# Substitutions in a nanobody against Soj

The starting design was a 122-residue nanobody (VHH) modelled against a largely helical patch of the bacterial sporulation initiation inhibitor protein Soj.

Target sequence: MRKIIIANQKGGVGKSTTTLNLGAGLARQGKRVLLVDADPQGHISLSLRISTQDKPTLAELLTQETTIPEDVIQNTYIPGLDLIPSDLSLAVADLKLSTLAAKEFRLRNKLLKLTSSYDYMLVDCPPTFGNLTINAFTTGEEILLPLQLGYLSLEGVNNFLDSVSLVNREVNTVIQHKIDLLGVLVTFYDIRTKLAREIYSSVSQIFQNKLLQTKIPSNIKLNEAQSQGKAIFDYAPTSKGALAYAALTDEIIQQRNHP

Starting design: DVQLVESGGGLVQPGGSLRLSCAASGFTLGSYYAGWFRQAPGKEREFIGAITRTGGFTFYAVSVKGRFTISRDNSKNTLYLQMNSLRPEDTAVYYCAAGTLLSKEAEDYDYWGQGTLVTVSS

Modelled complex:
């Protein structure tokens, strides 16, 4: 099972959109996919119309000893795509994690008990560096980093990568684990200013072969699909967004991160 | 020298079929997204369809969906367009294209063939 963490410490860069639509793209290619909505805002859960009312979620999985992954996994409307959902109770669970034993490894240890078979796991991380993000980094093997151009994005990326290195040195070493950058995904691609072009050139120089060829365009159909509870492939199958996430899916499947 | 060369065009009756080929030389087509476009006399170039590098996803313009099929054989460095149930309005010069973006927009493709004429007439 490939375990990919969709993460950036900057909000609004297309993390949840990418997690949902990459997951849907992989499922359309016949892969069995588990999404983990590790953001307390629950954007993936909301976008897929998954109810959390009176049901256990990621919050219970992380904090309750007796909860197993199969208690919280729900099927989505997309064949081959399942979800561990979240809601605002995850914010309370995040605070509780600080008081629990093995707080860095709660997700990892629970997922070791997973009996269902998946080809991919995608984790939608919150934009903050905290217990939920650390739990994602001790669980996942690869990071997909969505990056919106047009901000001071390079400094934010360096800070993010420093945080990844810190977790690898201080936490993951204890369990003989490592998480590495899979690639940088440019999102909301619409380079029309000299500043945006200069930032893209700098990003390209820094990341070289880690900069994914796929770019996700600004596309209103992506927002519309989420509001309708659908993946882009079902809502607007010939939109720029659908083509972009098909290309991303193709690139991720072809990516050679494991020598 | 990078080159794309279309072949298989010609005259066909309405309701007939043709298969176009696009052979790449000087580069590895399998590293690129590919697409087909057409241009009828006096009209702008029209998107026909696109295919991912592996062939896992295909996309079609509404005007051809269900009638045309894009495929690729990366071992032969070749892209294909199977055209069925041809209509007079399908008469055009057909172009293959390759690029680093999967797109419906002609401007997003980096390499182009010179085109092959398809005429649908009784």
């Amino acid at each position: 099972m490939r375990k990919i963490i969709i993460a950036n410490q900057k909000g609004g860069v297309g993390k949840s959109t990418t997690t949902l639509n990459l997951g849907a793209g992989l499922a359309r290619q016949g892969k069995r996919v588990l999404l983990v909505d590790a953001d307390p805002q629950g954007h993936i859960s909301l976008s897929l119309r998954i109810s959390t009312q009176d049901k256990p979620t990621l919050a219970e999985l992380l904090t309750q000893e007796t909860t197993i992954p199969e208690d919280v996994i729900q099927n989505t409307y997309i064949p081959g795509l399942d979800l561990i959902p979240s809601d605002l109770s995850l914010a309370v669970a995040d605070l509780k994690l600080s008081t629990l034993a093995a707080k860095e490894f709660r997700l990892r240890n629970k997922l070791l008990k997973l009996t269902s078979s998946y080809d991919y796991m995608l984790v939608d991380c919150p934009p903050t560096f905290g217990n939920l993000t650390i739990n994602a980094f001790t669980t996942g093997e690869e990071i997909l980093l969505p990056l919106q151009l047009g901000y001071l994005s390079l400094e934010g990326v360096n800070n993010f990568l420093d945080s990844v290195s810190l977790v690898n040195r201080e936490v993951n070493t204890v369990i003989q684990h490592k998480i590495d950058l899979l690639g940088v995904l440019v999102t909301f691609y619409d380079i029309r200013t000299k500043l945006a072009r200069e930032i893209y050139s700098s990003v390209s120089q820094i990341f070289q072969n880690k900069l994914l060829q796929t770019k996700i365009p600004s596309n209103i159909k992506l927002n519309e699909a989420q509001s309708q509870g659908k993946a882009i492939f079902d809502y607007a199958p010939t939109s720029k967004g659908a083509l972009a996430y098909a290309a991303l899916t193709d690139e991720i499947i072809q990516q050679r991160n494991h020598p | 020298d990078v080159q794309l060369v279309e072949s298989g065009g010609g005259l066909v009756q309405p309701g007939g079929s043709l298969r176009l080929s696009c052979a790449a030389s000087g580069f590895t087509l399998g590293s690129y997204y590919a697409g087909w476009f057409r241009q009828a006399p006096g009209k702008e170039r029209e998107f026909i369809g696109a295919i991912t590098r592996t062939g896992g996803f295909t996309f079609y313009a509404v005007s051809v969906k269900g009638r045309f099929t894009i495929s690729r054989d990366n071992s032969k460095n070749t892209l294909y367009l199977q055209m069925n149930s041809l209509r007079p309005e399908d008469t055009a010069v057909y172009y293959c294209a390759a690029g680093t973006l999967l797109s419906k927009e002609a401007e997003d493709y980096d390499y182009w063939g010179q085109g092959t004429l398809v005429t649908v007439s009784s």

All structures and outcomes here were computed predictions of the interface, not measurements. Numbering is sequential along each chain and follows no antibody scheme.

CDR2 supplied much of the interface. Binder T52, R53 and T54 gathered around target D250, while binder F57 and F59 flanked target A246. Y33 in CDR1 and L102 in CDR3 both rested against target A247.

## Y33V

Binder Y33 lay against target A247 and hydrogen-bonded to its backbone. Valine was predicted to bind far better and was carried forward.

V33 only grazed target Q213, but binder S31 and T100 now engaged that glutamine, and binder R53 switched its salt bridge from target D250 to E251. Removing the ring probably let the loops settle differently.

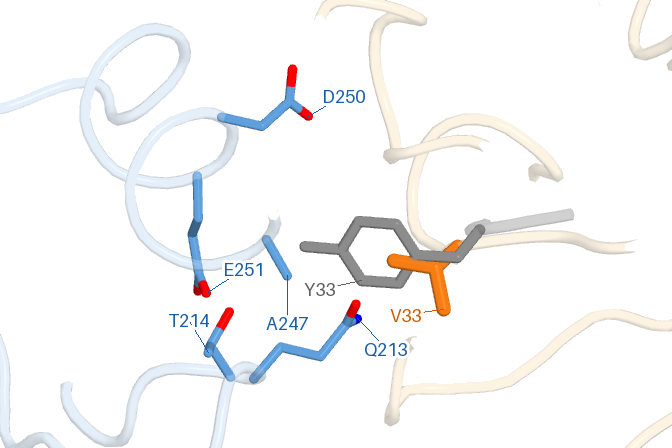
Y33V near target Q213, A247, D250 and E251, with the old side chain gray, the new one orange and target residues blue. Only one of the repeated predictions is pictured each time, with dashes for its possible hydrogen bonds; the text counts only contacts that most of the models share.

## V33N

Binder V33 had only marginal contact with target Q213. Asparagine was predicted to be advantageous, and this variant became the best design so far.

N33 merely brushed target A247, so the contacts did not explain the gain. A compact polar group may suit this loosely packed spot.

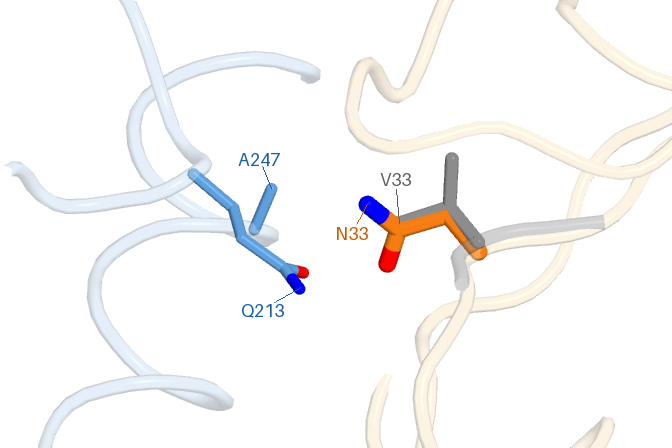
V33N beside target Q213 and A247.

## S31M + K104P

S31 in CDR1 by now only skimmed target Q213, and K104 in CDR3 hydrogen-bonded to the backbone of target T238. The pair was predicted to bind better, and both substitutions were kept.

The M31 backbone hydrogen-bonded to target Q213, P104 sat against target S239 and K240, and binder E105 gained a salt bridge to that lysine. Proline may have stiffened the loop while removing a positive charge near target K240, but neither substitution was tested alone.

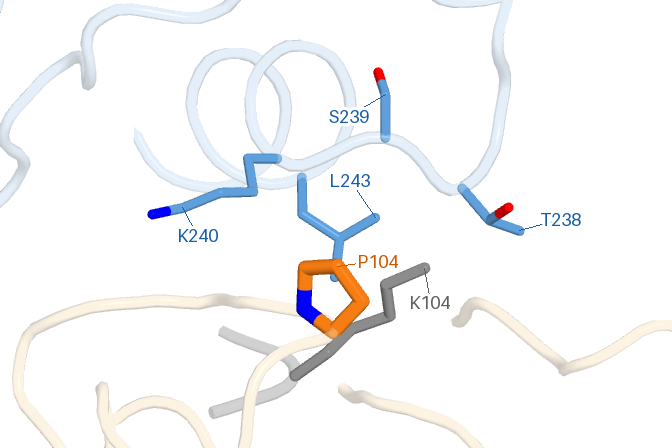
K104P with target T238, S239, K240 and L243.

## L102F

L102 in CDR3 nestled against target L243 and A247. Phenylalanine was predicted to be strongly damaging and was dropped.

F102 touched target L243 and A246 instead, and binder M31, T52 and F59 each lost a contact, although others formed. The rigid ring probably shifted the neighbouring loops.

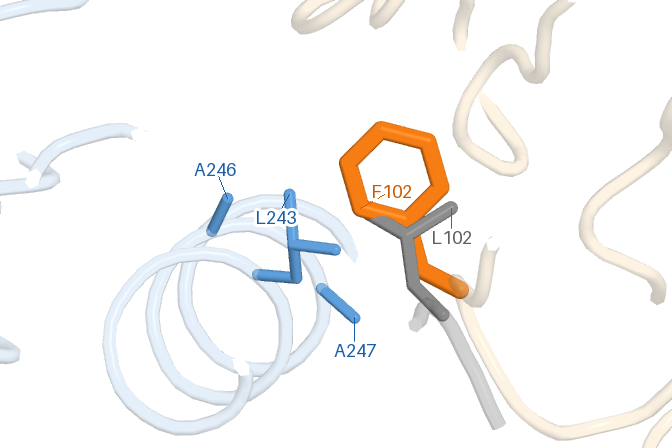
L102F against target L243, A246 and A247.

## F57Y

F57 in CDR2 lay among target G25, Q29, A246 and T249. With tyrosine, predicted binding was far worse than for the best design so far.

Of those partners, Y57 retained only A246. This niche between helices seemed to lack room or a bonding partner for the added hydroxyl.

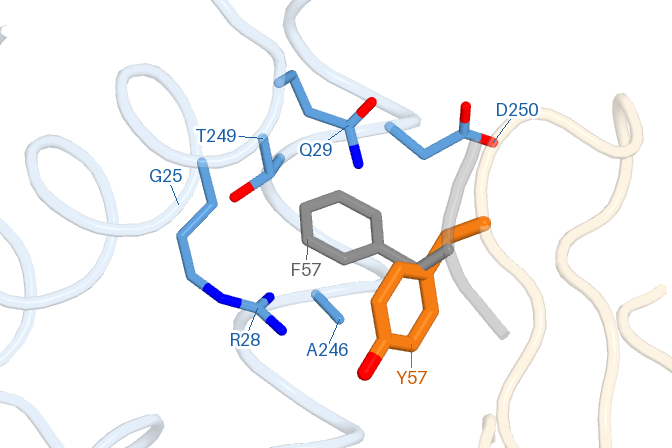
F57Y among target G25, Q29, A246 and T249.

## S103Y

S103 in CDR3 lightly touched target K240 and L243. The variant was predicted to bind worse, so serine stayed.

Y103 hydrogen-bonded to the backbone of target K215 and leaned on target P217 and K240. These added contacts did not account for the decline; accommodating the ring may have strained the loop.

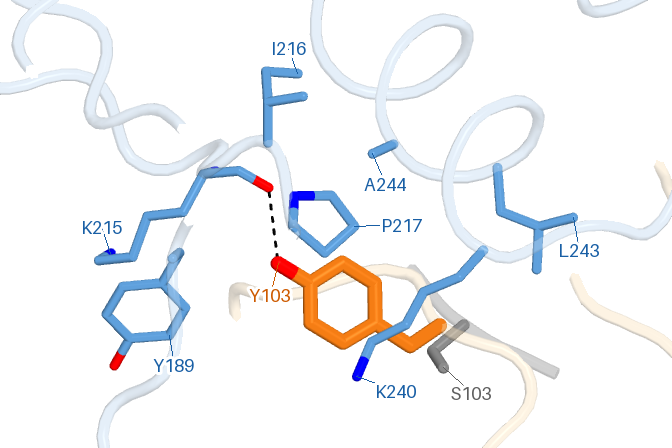
S103Y near target K215, P217, K240 and L243.

## F57I

Binder F57 spanned from target G25 and Q29 to A246 and T249. Isoleucine brought a large predicted loss in binding and was discarded.

I57 no longer reached target G25, and the backbone of binder G56 lost its hydrogen bond to target Q29. Taken with the tyrosine result, this suggested that the niche needed both the reach and the nonpolar tip of phenylalanine.

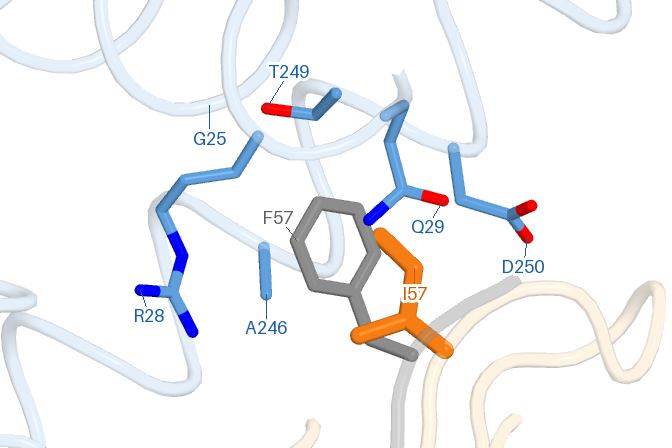
F57I with target G25, Q29, A246 and T249.

## R53T + T54A

In CDR2, R53 hydrogen-bonded to target Q213 and Q254, the T54 side chain bonded to target D250, and both backbones also bonded to D250. The double substitution was predicted to be damaging and was not kept.

The backbone bonds survived, but the side-chain bonds at both positions disappeared. Their loss was a likely cause, though the cost could not be assigned to either substitution.

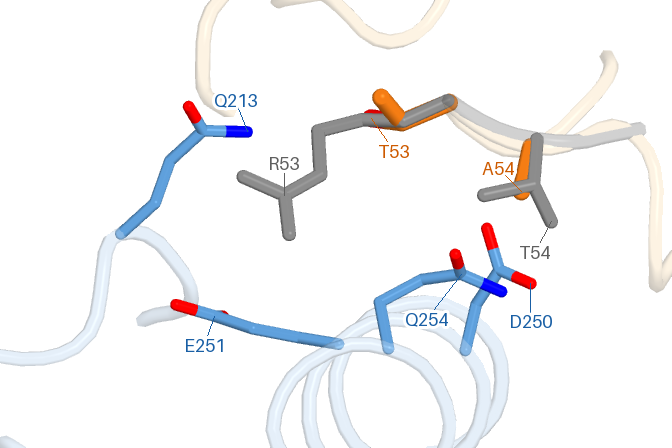
R53T + T54A beside target Q213, D250, E251 and Q254.

## T52L + P104W

Binder T52 contacted target A246 and D250, while binder P104 rested on target S239 and K240. This variant was predicted to bind far worse than the best design so far.

It could not be placed reliably on the target, so its contacts were unknown. Either larger side chain might have crowded the interface.

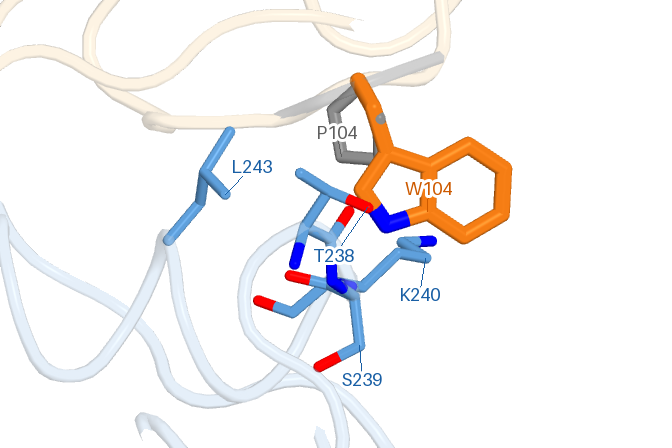
P104W laid onto the earlier design's pose, near target T238, S239, K240 and L243.

## M31Y + T100L

M31 in CDR1 bonded through its backbone to target Q213, which T100 in CDR3 also touched. Predicted binding worsened, and neither substitution was retained.

L100 still met the glutamine, but Y31 scarcely reached it. The lost hydrogen bond may have mattered, although either change could have disturbed it.

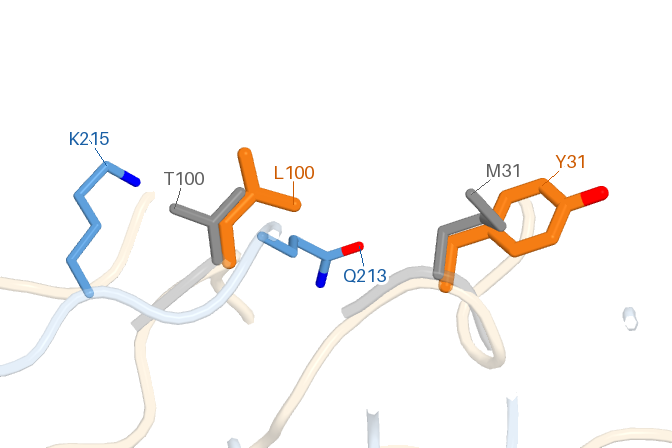
M31Y + T100L near target Q213 and K215.

## L102N

Binder L102 made nonpolar contacts with target L243 and A247. Asparagine was predicted to be tolerated, with binding about unchanged, and the best design so far kept leucine.

N102 gave up target A247 but stayed against L243 and hydrogen-bonded to its backbone. The bond may have offset the lost packing. Given the phenylalanine result, size seemed more important here than hydrophobicity.

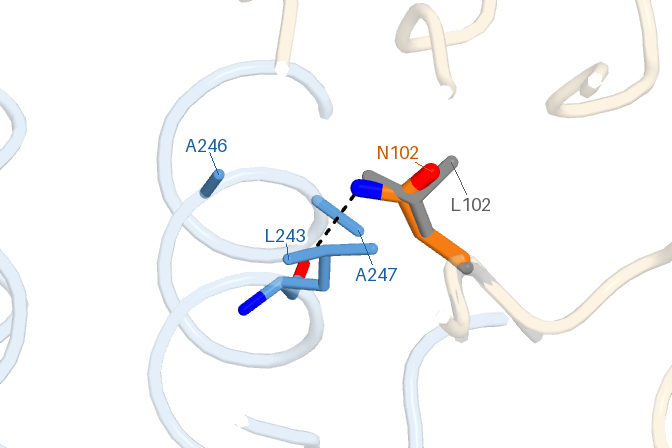
L102N beside target L243, A246 and A247.

## F59Y

F59 in CDR2 covered target P237, L243 and A246. Adding a hydroxyl was predicted to be severely damaging, so phenylalanine remained.

Y59 kept the same partners, leaving the size of the loss poorly explained. Binder M31 lost its bond to target Q213 and binder P104 left target S239, perhaps because fitting the polar group shifted the nanobody.

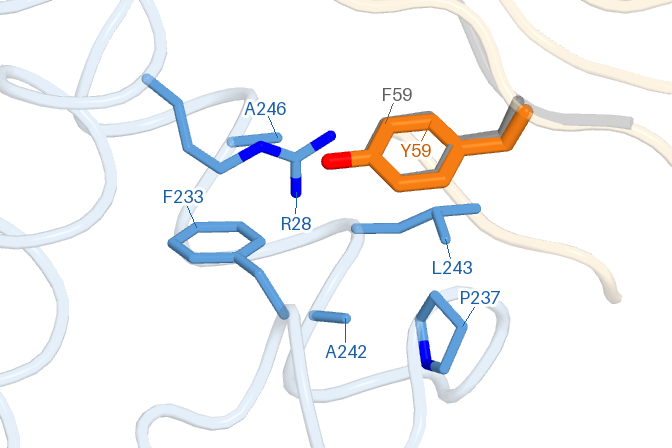
F59Y against target P237, A242, L243 and A246.

## N33F

N33 in CDR1 sat just within reach of target Q213 and A247. The phenylalanine variant was predicted to bind far worse and was set aside.

F33 pressed against target A247, as the original tyrosine had, while binder M31 and T54 lost backbone bonds to target Q213 and D250, respectively. An aromatic ring here probably acted as a wedge.

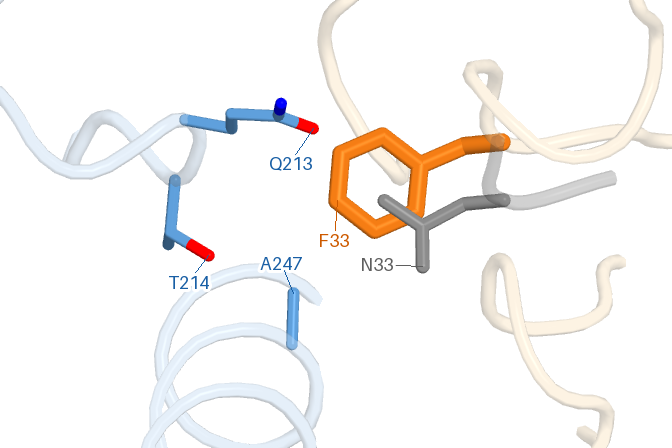
N33F near target Q213, T214 and A247.

## R53Y

Binder R53 hydrogen-bonded to target Q213 and Q254 and, through its backbone, to D250. Tyrosine was predicted to be damaging, and arginine was retained.

Y53 lay along target D250, E251 and Q254 without any of those bonds. A flexible, positive hydrogen-bond donor likely suited this acidic patch better than a ring.

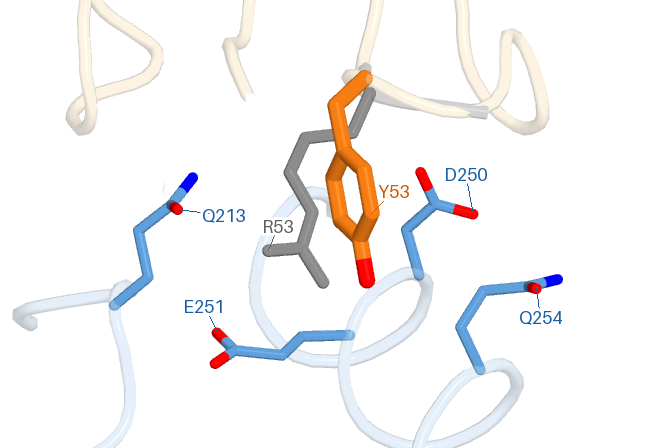
R53Y with target Q213, D250, E251 and Q254.

## T52S

T52 in CDR2 was tucked against target A246 and D250. Serine was predicted to bind far worse than the best design so far.

S52 gained a hydrogen bond to target D250 but lost contact with A246. The threonine methyl group probably filled a small space, and the new bond apparently could not compensate for its removal.

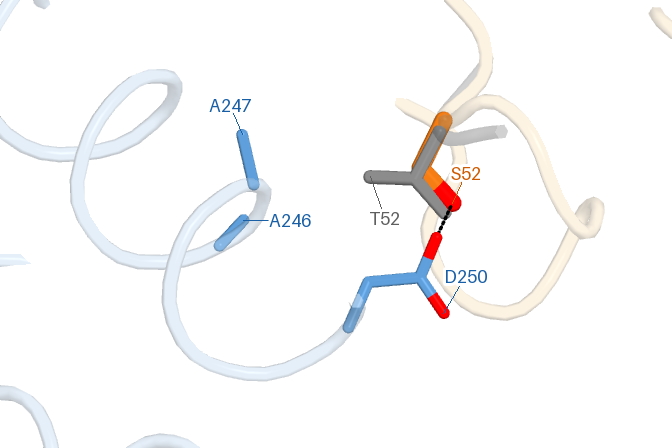
T52S beside target A246, A247 and D250.

## S31M + Y33N + K104P

The best design overall carried these three substitutions. It had a confidently modelled interface and was predicted to bind far better than the start.

Final design: DVQLVESGGGLVQPGGSLRLSCAASGFTLGMYNAGWFRQAPGKEREFIGAITRTGGFTFYAVSVKGRFTISRDNSKNTLYLQMNSLRPEDTAVYYCAAGTLLSPEAEDYDYWGQGTLVTVSS

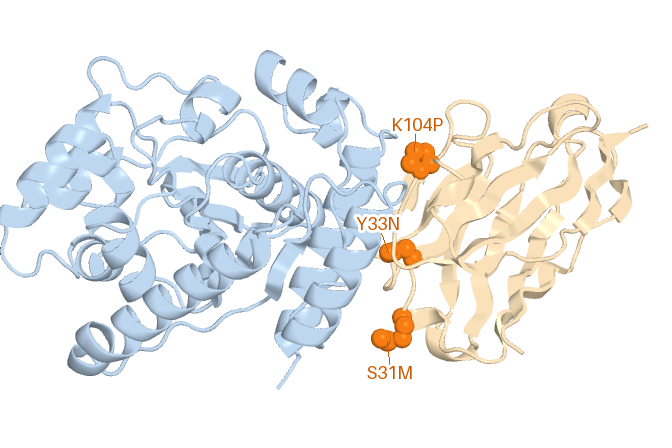
The final complex, with Soj pale blue, the nanobody pale orange and the side chains of S31M + Y33N + K104P as orange spheres.

## What Soj wants from a binder

The predictions favored an interface carried by CDR2. Phenylalanines at binder positions 57 and 59 and threonine at 52 fitted around target A246, while binder R53 and T54 supplied hydrogen bonds to target Q213, D250 and Q254.

Around that core, they favored a compact residue at binder position 33, with asparagine the best of those tried, and leucine or asparagine at 102 against target L243. Binder M31 and P104 were favored as a pair, in a design where binder E105 and D108 formed salt bridges with target K240.

The changes to avoid, by these predictions, were aromatic rings at binder positions 33, 53, 102 and 103, hydroxyls on F57 or F59, and smaller side chains at 52 or 57.